The starting design was a 79-residue minibinder set against a bacterial N-acetyltransferase domain-containing protein.

Target sequence: MNVRVLTEEDVNDFRELRLKGLKTDSSAFGSTYERENNFTTEKFRQRLESSDSKFVVGGFCDEKLVCIATFIRNSGQKDKHKSMLVGMYCEKEYRGTGIAKGVVELILEKARNIEGLEIINLMVVSENLRAKTLYESFCFKKYGTEPKVMFDGLKYYDEDLMYLEF

Starting design: MPRNLKYKELFDLLGKYFREIYRKAGYFRSAYAEYQKRRGEPLVGLAVGDEFFLDAVDFAYDAYENDPELFDELLAVLQ

Computed backbone of the complex, before any changes:
């Protein structure tokens, strides 16, 4: 198992895993396969570009990229103490193997080293008990539920709002 | 309007308006649909939920490259 920040050299593997998640687990994401399947490689490369306010962490098994999540820092004068974890996806076959935990660990490690950053937020589908248990193991706490965040044509999905204060 | 604006620079710029972008989500979604219509693109909306910000940045960058007047309007709404 290896976990690291992705670079532009990972763009093709990142695109493949992202699109797989959007297609196979569409209810977990606010974006769609239809939208992102039409993205150029350059647009995916831009999503991977690391900065002080954004980076993507990937988890690998035997050099295969199997898990991804994105860190975003707020940049406003009044909210630069806040950040988000978004876009968490792990291939089904690699869930429960510790790779997702490693991805979250690296995001939190890097976030704790950012001067002035105090809070990281996330949203998670309310019914996703496995993901919520993972985040709670890092001491994320639920502070609310946003109703009807997504509609997939058959069902509405609520999302729990969670935070971790450093 | 900045000349030679790079994606990373726009990401940081729009990050200063993080909360306002979410408050103006209705405007961004409507503007994006009209942008797609004018360009003959499929009407596929911006992400909902916590990934909306990433899509808003991508949309603004597309506007910066392809429709500078729209880009200026998007920034003006945030200020």
């Amino acid at each position: 198992m290896n976990v690291r920040v992705l670079t532009e050299e990972d763009v093709n593997d990142f695109r493949e895993l992202r699109l797989k998640g959007l297609k196979t687990d569409s209810s977990a994401f606010g974006s769609t396969y239809e939208r992102e399947n039409n993205f150029t490689t350059e647009k995916f490369r831009q999503r991977l570009e690391s900065s002080d306010s954004k980076f993507v962490v990937g988890g690998f098994c035997d050099e295969k990229l199997v898990c991804i999540a994105t860190f975003i820092r707020n940049s406003g004068q009044k909210d630069k103490h806040k950040s988000m974890l978004v876009g968490m996806y792990c291939e089904k076959e690699y869930r429960g193997t510790g790779i997702a935990k490693g991805v979250v660990e690296l995001i939190l490690e890097k976030a704790r080293n950012i001067e002035g950053l105090e809070i990281i937020n996330l949203m998670v589908v309310s019914e996703n008990l496995r993901a919520k248990t993972l985040y709670e193991s890092f001491c994320f706490k639920k502070y609310g539920t946003e109703p009807k965040v997504m509609f997939d044509g058959l069902k509405y999905y609520d999302e729990d709002l969670m935070y971790l204060e450093f | 309007m900045p000349r030679n604006l790079k994606y990373k620079e726009l990401f940081d710029l729009l990050g200063k308006y993080f909360r306002e972008i979410y408050r103006k989500a209705g405007y961004f979604r409507s503007a994006y649909a009209e942008y797609q219509k004018r360009r003959g693109e499929p009407l596929v909306g911006l992400a909902v939920g916590d990934e909306f910000f990433l899509d808003a940045v991508d949309f603004a960058y597309d506007a910066y490259e392809n429709d500078p007047e729209l880009f200026d309007e998007l920034l003006a709404v945030l200020q």

Along the binder's first helix, F11 rested on target S53, K54 and I72, and F18 on target N74 and M84. A binder loop paired its backbone with target G30. The second helix formed salt bridges from E51, D55, D58 and D62 to the target's basic R18, R35, K43 and R47. All structures and binding effects described here were computed, not measured in a laboratory. Each trial was compared with the reference, the best design up to that point.

The first trial, F18Q, was predicted to leave the binder about as able to bind as before. Glutamine only grazed target R73, N74 and M84, so losing the ring's packing seemed to cost little. The starting design remained the reference.

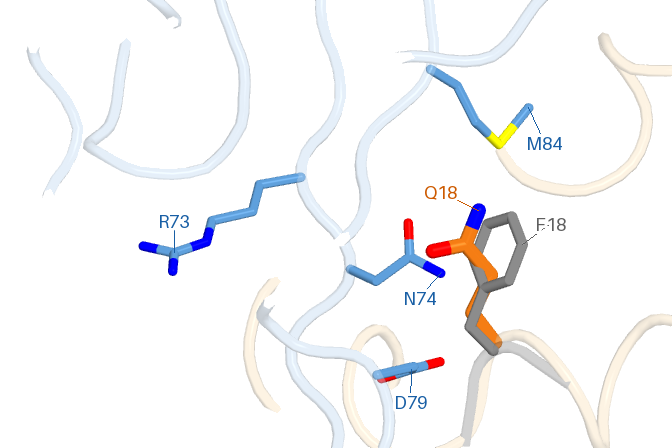
F18Q beside target N74 and M84, with the old side chain gray, the new one orange and target residues blue. Each close-up shows one of several predicted models, with close polar atoms joined by dashes; the text goes by what most predictions agree on, which may be fewer bonds.

After E51H, in the second helix, the modelled binder held on far more loosely than the reference. Histidine hydrogen-bonded to target R18 and lay against F29, but the salt bridge to R18 was gone. A mostly neutral ring was probably a poor substitute for the negative charge.

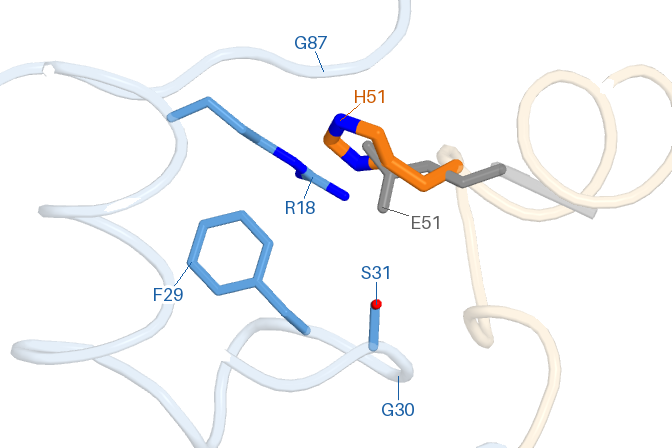
E51H near target R18 and F29.

The K16Q form, altered in the first helix, performed on a par with the reference in the prediction. Glutamine leaned on target S75 as lysine had, suggesting that this contact needed no positive charge.

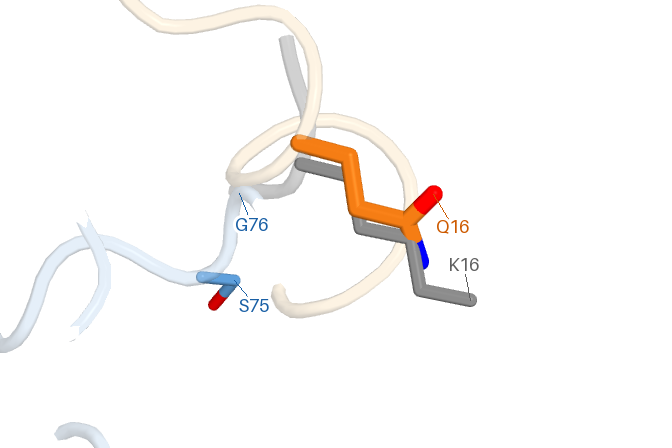
K16Q beside target S75 and G76.

The D12S swap, also in the first helix, brought no predicted gain or loss. Aspartate's hydrogen bond to target S53 gave way to a faint touch on S75. New hydrogen bonds elsewhere, including one from binder K8 to target S50, may have compensated.

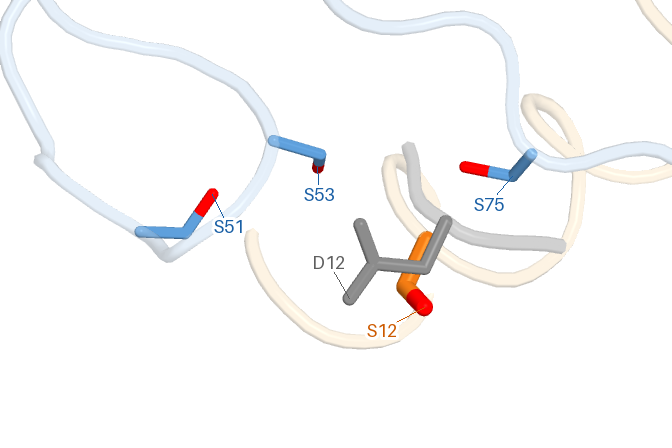
D12S near target S51, S53 and S75.

The F18L swap was expected to leave the binder better able to bind. Leucine kept the packing on target M84 but not N74, while binder D12 gained hydrogen bonds to the backbone of target D52 and S53. A smaller hydrophobic side chain may have let the helix settle better. This became the reference.

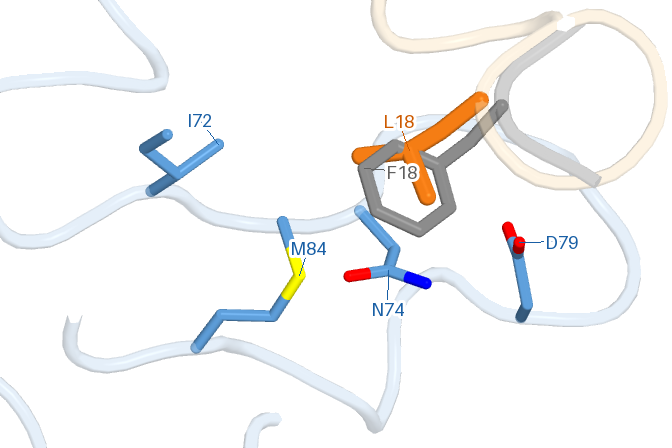
F18L beside target N74 and M84.

After D58E, in the second helix, the computed hold was looser than the reference's. Glutamate preserved the salt bridge to target R47 but lost aspartate's packing against K43. With the charge unchanged, the extra length was the likely problem.

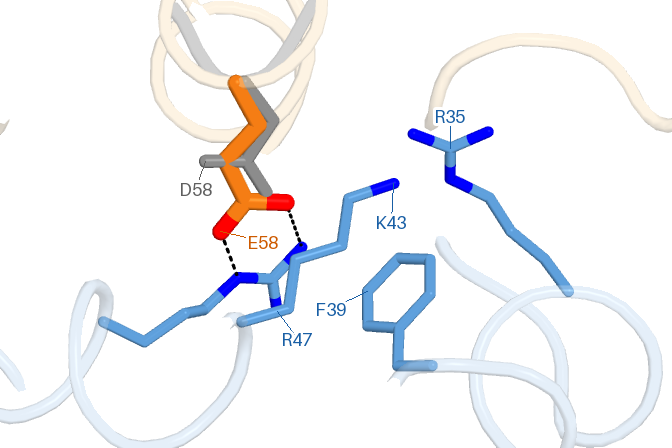
D58E near target K43 and R47.

The form combining G49P in the loop with E51R was predicted to perform far worse than the reference. Glycine had skimmed target V149, whereas proline met V125. Arginine replaced the salt bridge to target R18 with a like charge, the binder shifted, and its loop lost the backbone bond to target G30. Repulsion was a plausible cause, though this trial could not separate it from proline's rigidity.

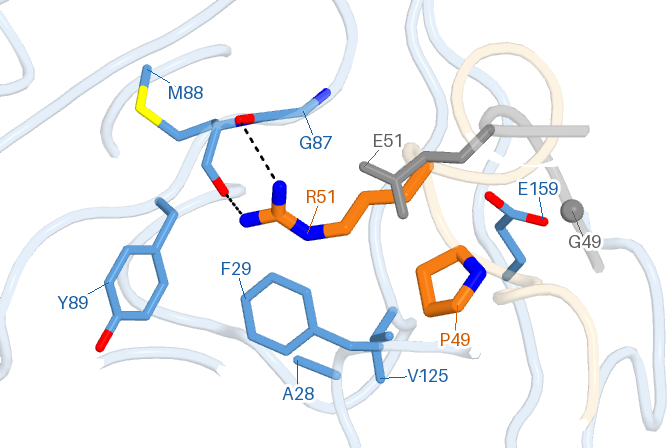
G49P and E51R among target F29, G87, M88 and V125.

The F11S variant was dropped, with weaker predicted binding. Phenylalanine had covered target K54 and I72, while serine scarcely reached S53 and K54. The first helix apparently needed nonpolar bulk here.

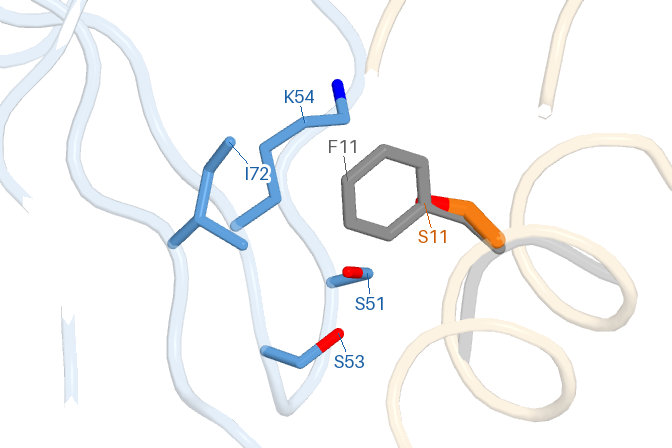
F11S facing target S53, K54 and I72.

Together, D12E and the third-helix swap E69A were expected to leave binding much as it was. E12 retained a hydrogen bond to target S53 but gave up aspartate's bonds to S51 and D52, perhaps offset by escaping D52's negative charge. Binder position 69 had no lasting contact in either form.

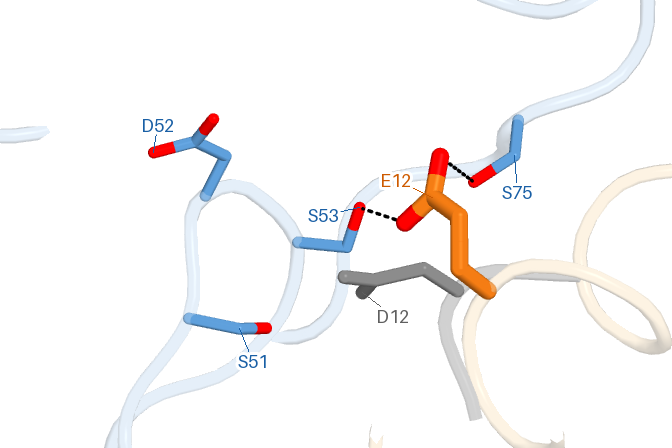
D12E near target S51, D52 and S53.

After D12Y, the modelled binder held on about as tightly as the reference. Tyrosine left the target's S51 to S53 stretch for packing and a backbone hydrogen bond at S75. Position 12 seemed able to trade one set of contacts for another, and aspartate stayed.

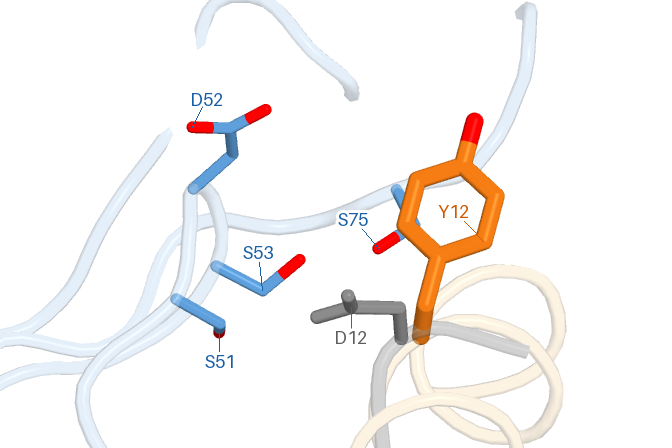
D12Y with target S51, D52, S53 and S75.

The L18I form performed better than the reference in the prediction and took its place. Leucine had packed against target M84, and isoleucine engaged N74 as well. Since these side chains are equal in size, the gain probably came from shape, with isoleucine branching closer to the backbone.

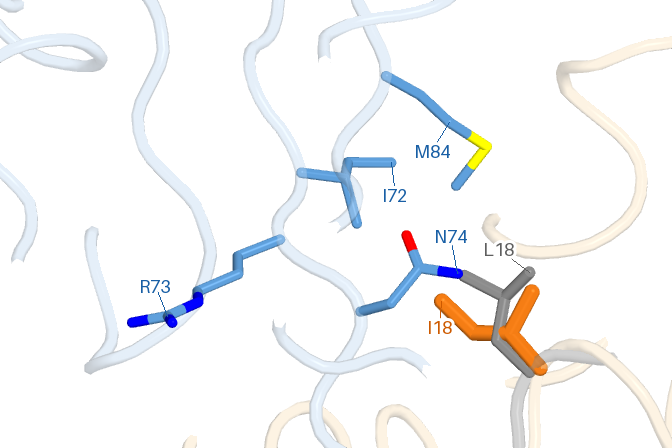
L18I beside target N74 and M84.

The loop swap V48S gave neither gain nor loss in computed binding and was set aside. Serine lost valine's packing on target G30 and M150 but kept the backbone hydrogen bond to G30, an interaction that does not directly involve the side chain.

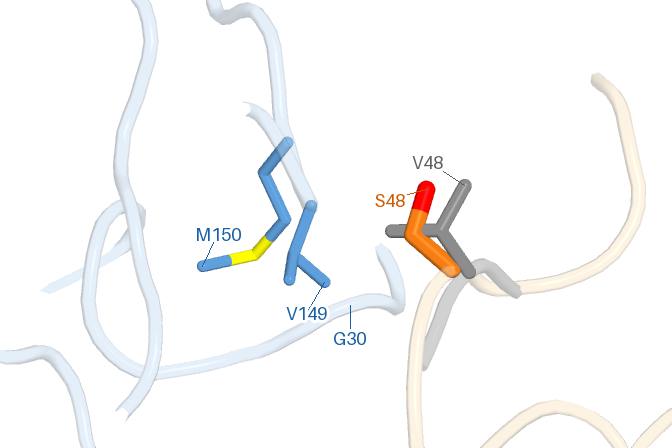
V48S near target G30, V149 and M150.

Pairing G15T, in the first helix, with V48S was predicted to make the binder better able to bind, and both entered the reference. Threonine kept glycine's backbone bond to target S75, added a side-chain hydrogen bond to it and nestled against S53. Binder S48 now lay against target G30 and V149. Because V48S alone had been neutral, the gain probably came from G15T, alone or in concert with it.

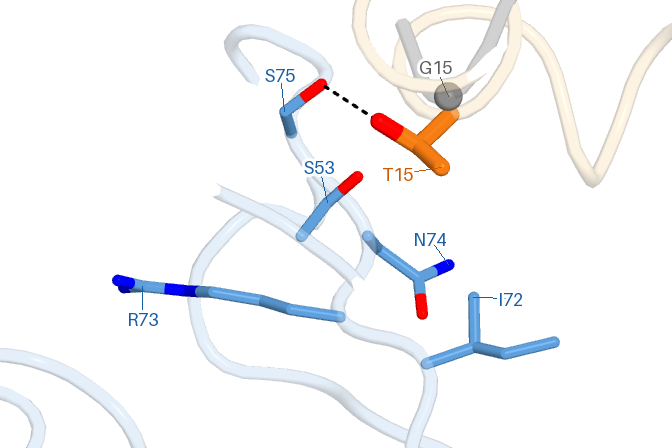
G15T near target S53, N74 and S75.

After T15A, the predicted hold was about as tight as the reference's. Alanine kept the backbone bond to target S75 but lost threonine's side-chain bond and its contact with S53, which binder F11 picked up. The hydroxyl therefore looked dispensable, although T15 was retained.

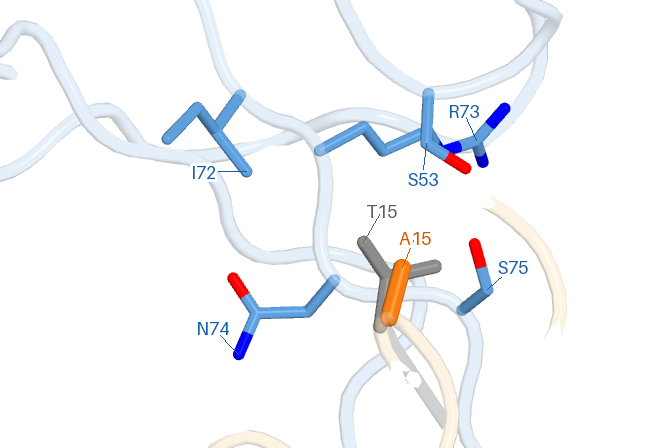
T15A near target S53 and S75.

The form carrying K16N and I18S was computed to perform worse than the reference. N16 still touched target S75 but lost the backbone hydrogen bond there, and S18 exchanged packing on target N74 and M84 for a hydrogen bond to N74. Lost hydrophobic contact may have mattered, but neither swap was tested alone.

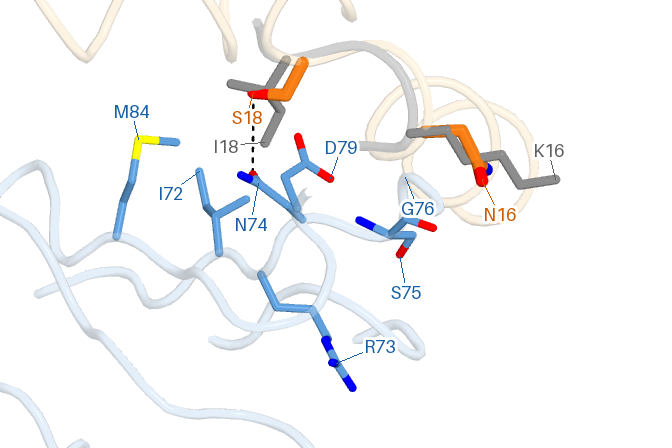
K16N and I18S beside target N74, S75 and M84.

The K16T variant showed no real change in predicted binding. Threonine only brushed target S75 and G76, giving up the packing and backbone bond that K16 had made with S75. Those contacts apparently contributed little.

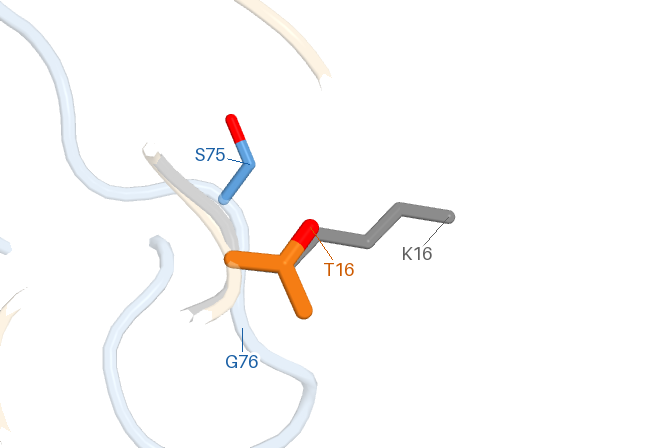
K16T next to target S75 and G76.

T15G with K16Q was expected to leave the binder less able to bind. Glycine kept only its backbone bond to target S75, while Q16 touched S75 without K16's hydrogen bond. K16Q had been neutral in the starting design, so suspicion fell on glycine. Its flexibility and lack of a side chain could explain why it fared poorly where alanine was tolerated.

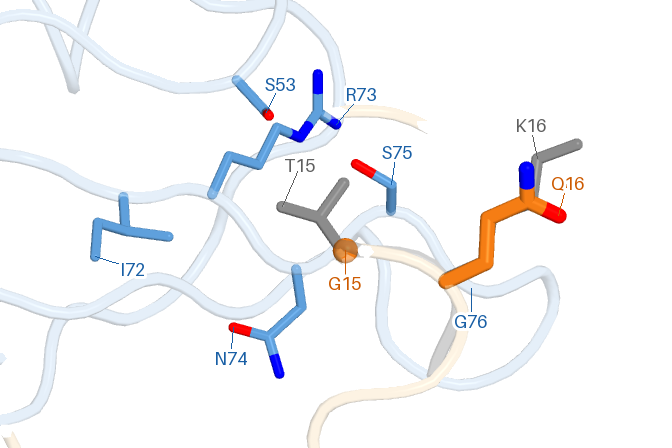
T15G and K16Q near target S53, S75 and G76.

After K16E, the modelled binder held on about as tightly as the reference. Glutamate preserved both the packing and the backbone hydrogen bond at target S75, so even reversing the charge seemed unimportant beside this uncharged residue.

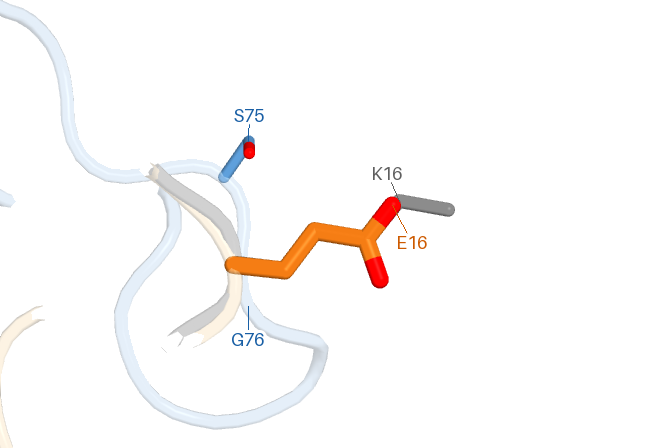
K16E beside target S75 and G76.

The best design overall carried G15T, F18I and V48S. It was predicted to bind far better than the starting design, and its interface was modelled with confidence.

Final design: MPRNLKYKELFDLLTKYIREIYRKAGYFRSAYAEYQKRRGEPLVGLASGDEFFLDAVDFAYDAYENDPELFDELLAVLQ

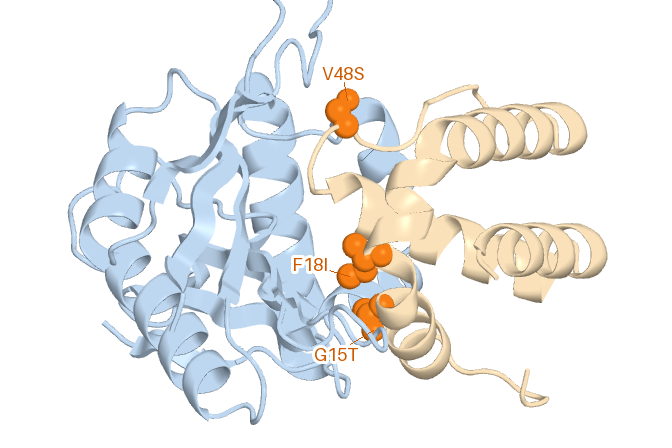
The final complex, with the target pale blue, the binder pale orange and the side chains that differ from the start as orange spheres.

Against this target, the predictions favored an acidic second helix, with glutamate at binder position 51 facing target R18 and the shorter aspartate at 58 facing target R47. Binder D55 and D62 also made salt bridges, and F53 and L54 covered target I72, though none of these was varied. On the first helix, the predictions favored bulky phenylalanine at 11 against target K54 and I72, isoleucine ahead of leucine or phenylalanine at 18 against target N74 and M84, and a small side chain, threonine or alanine, at 15 beside target S75.

Binder positions 12 and 16 accepted varied chemistry, and 48 took valine or serine with its backbone still paired to target G30. The changes to avoid, by these predictions, were removing the negative charge at 51, lengthening the acid at 58 and shrinking 11 to serine. Glycine at 15, serine at 18 with asparagine at 16, and proline at 49 also looked unfavorable, but that evidence came only from combined swaps.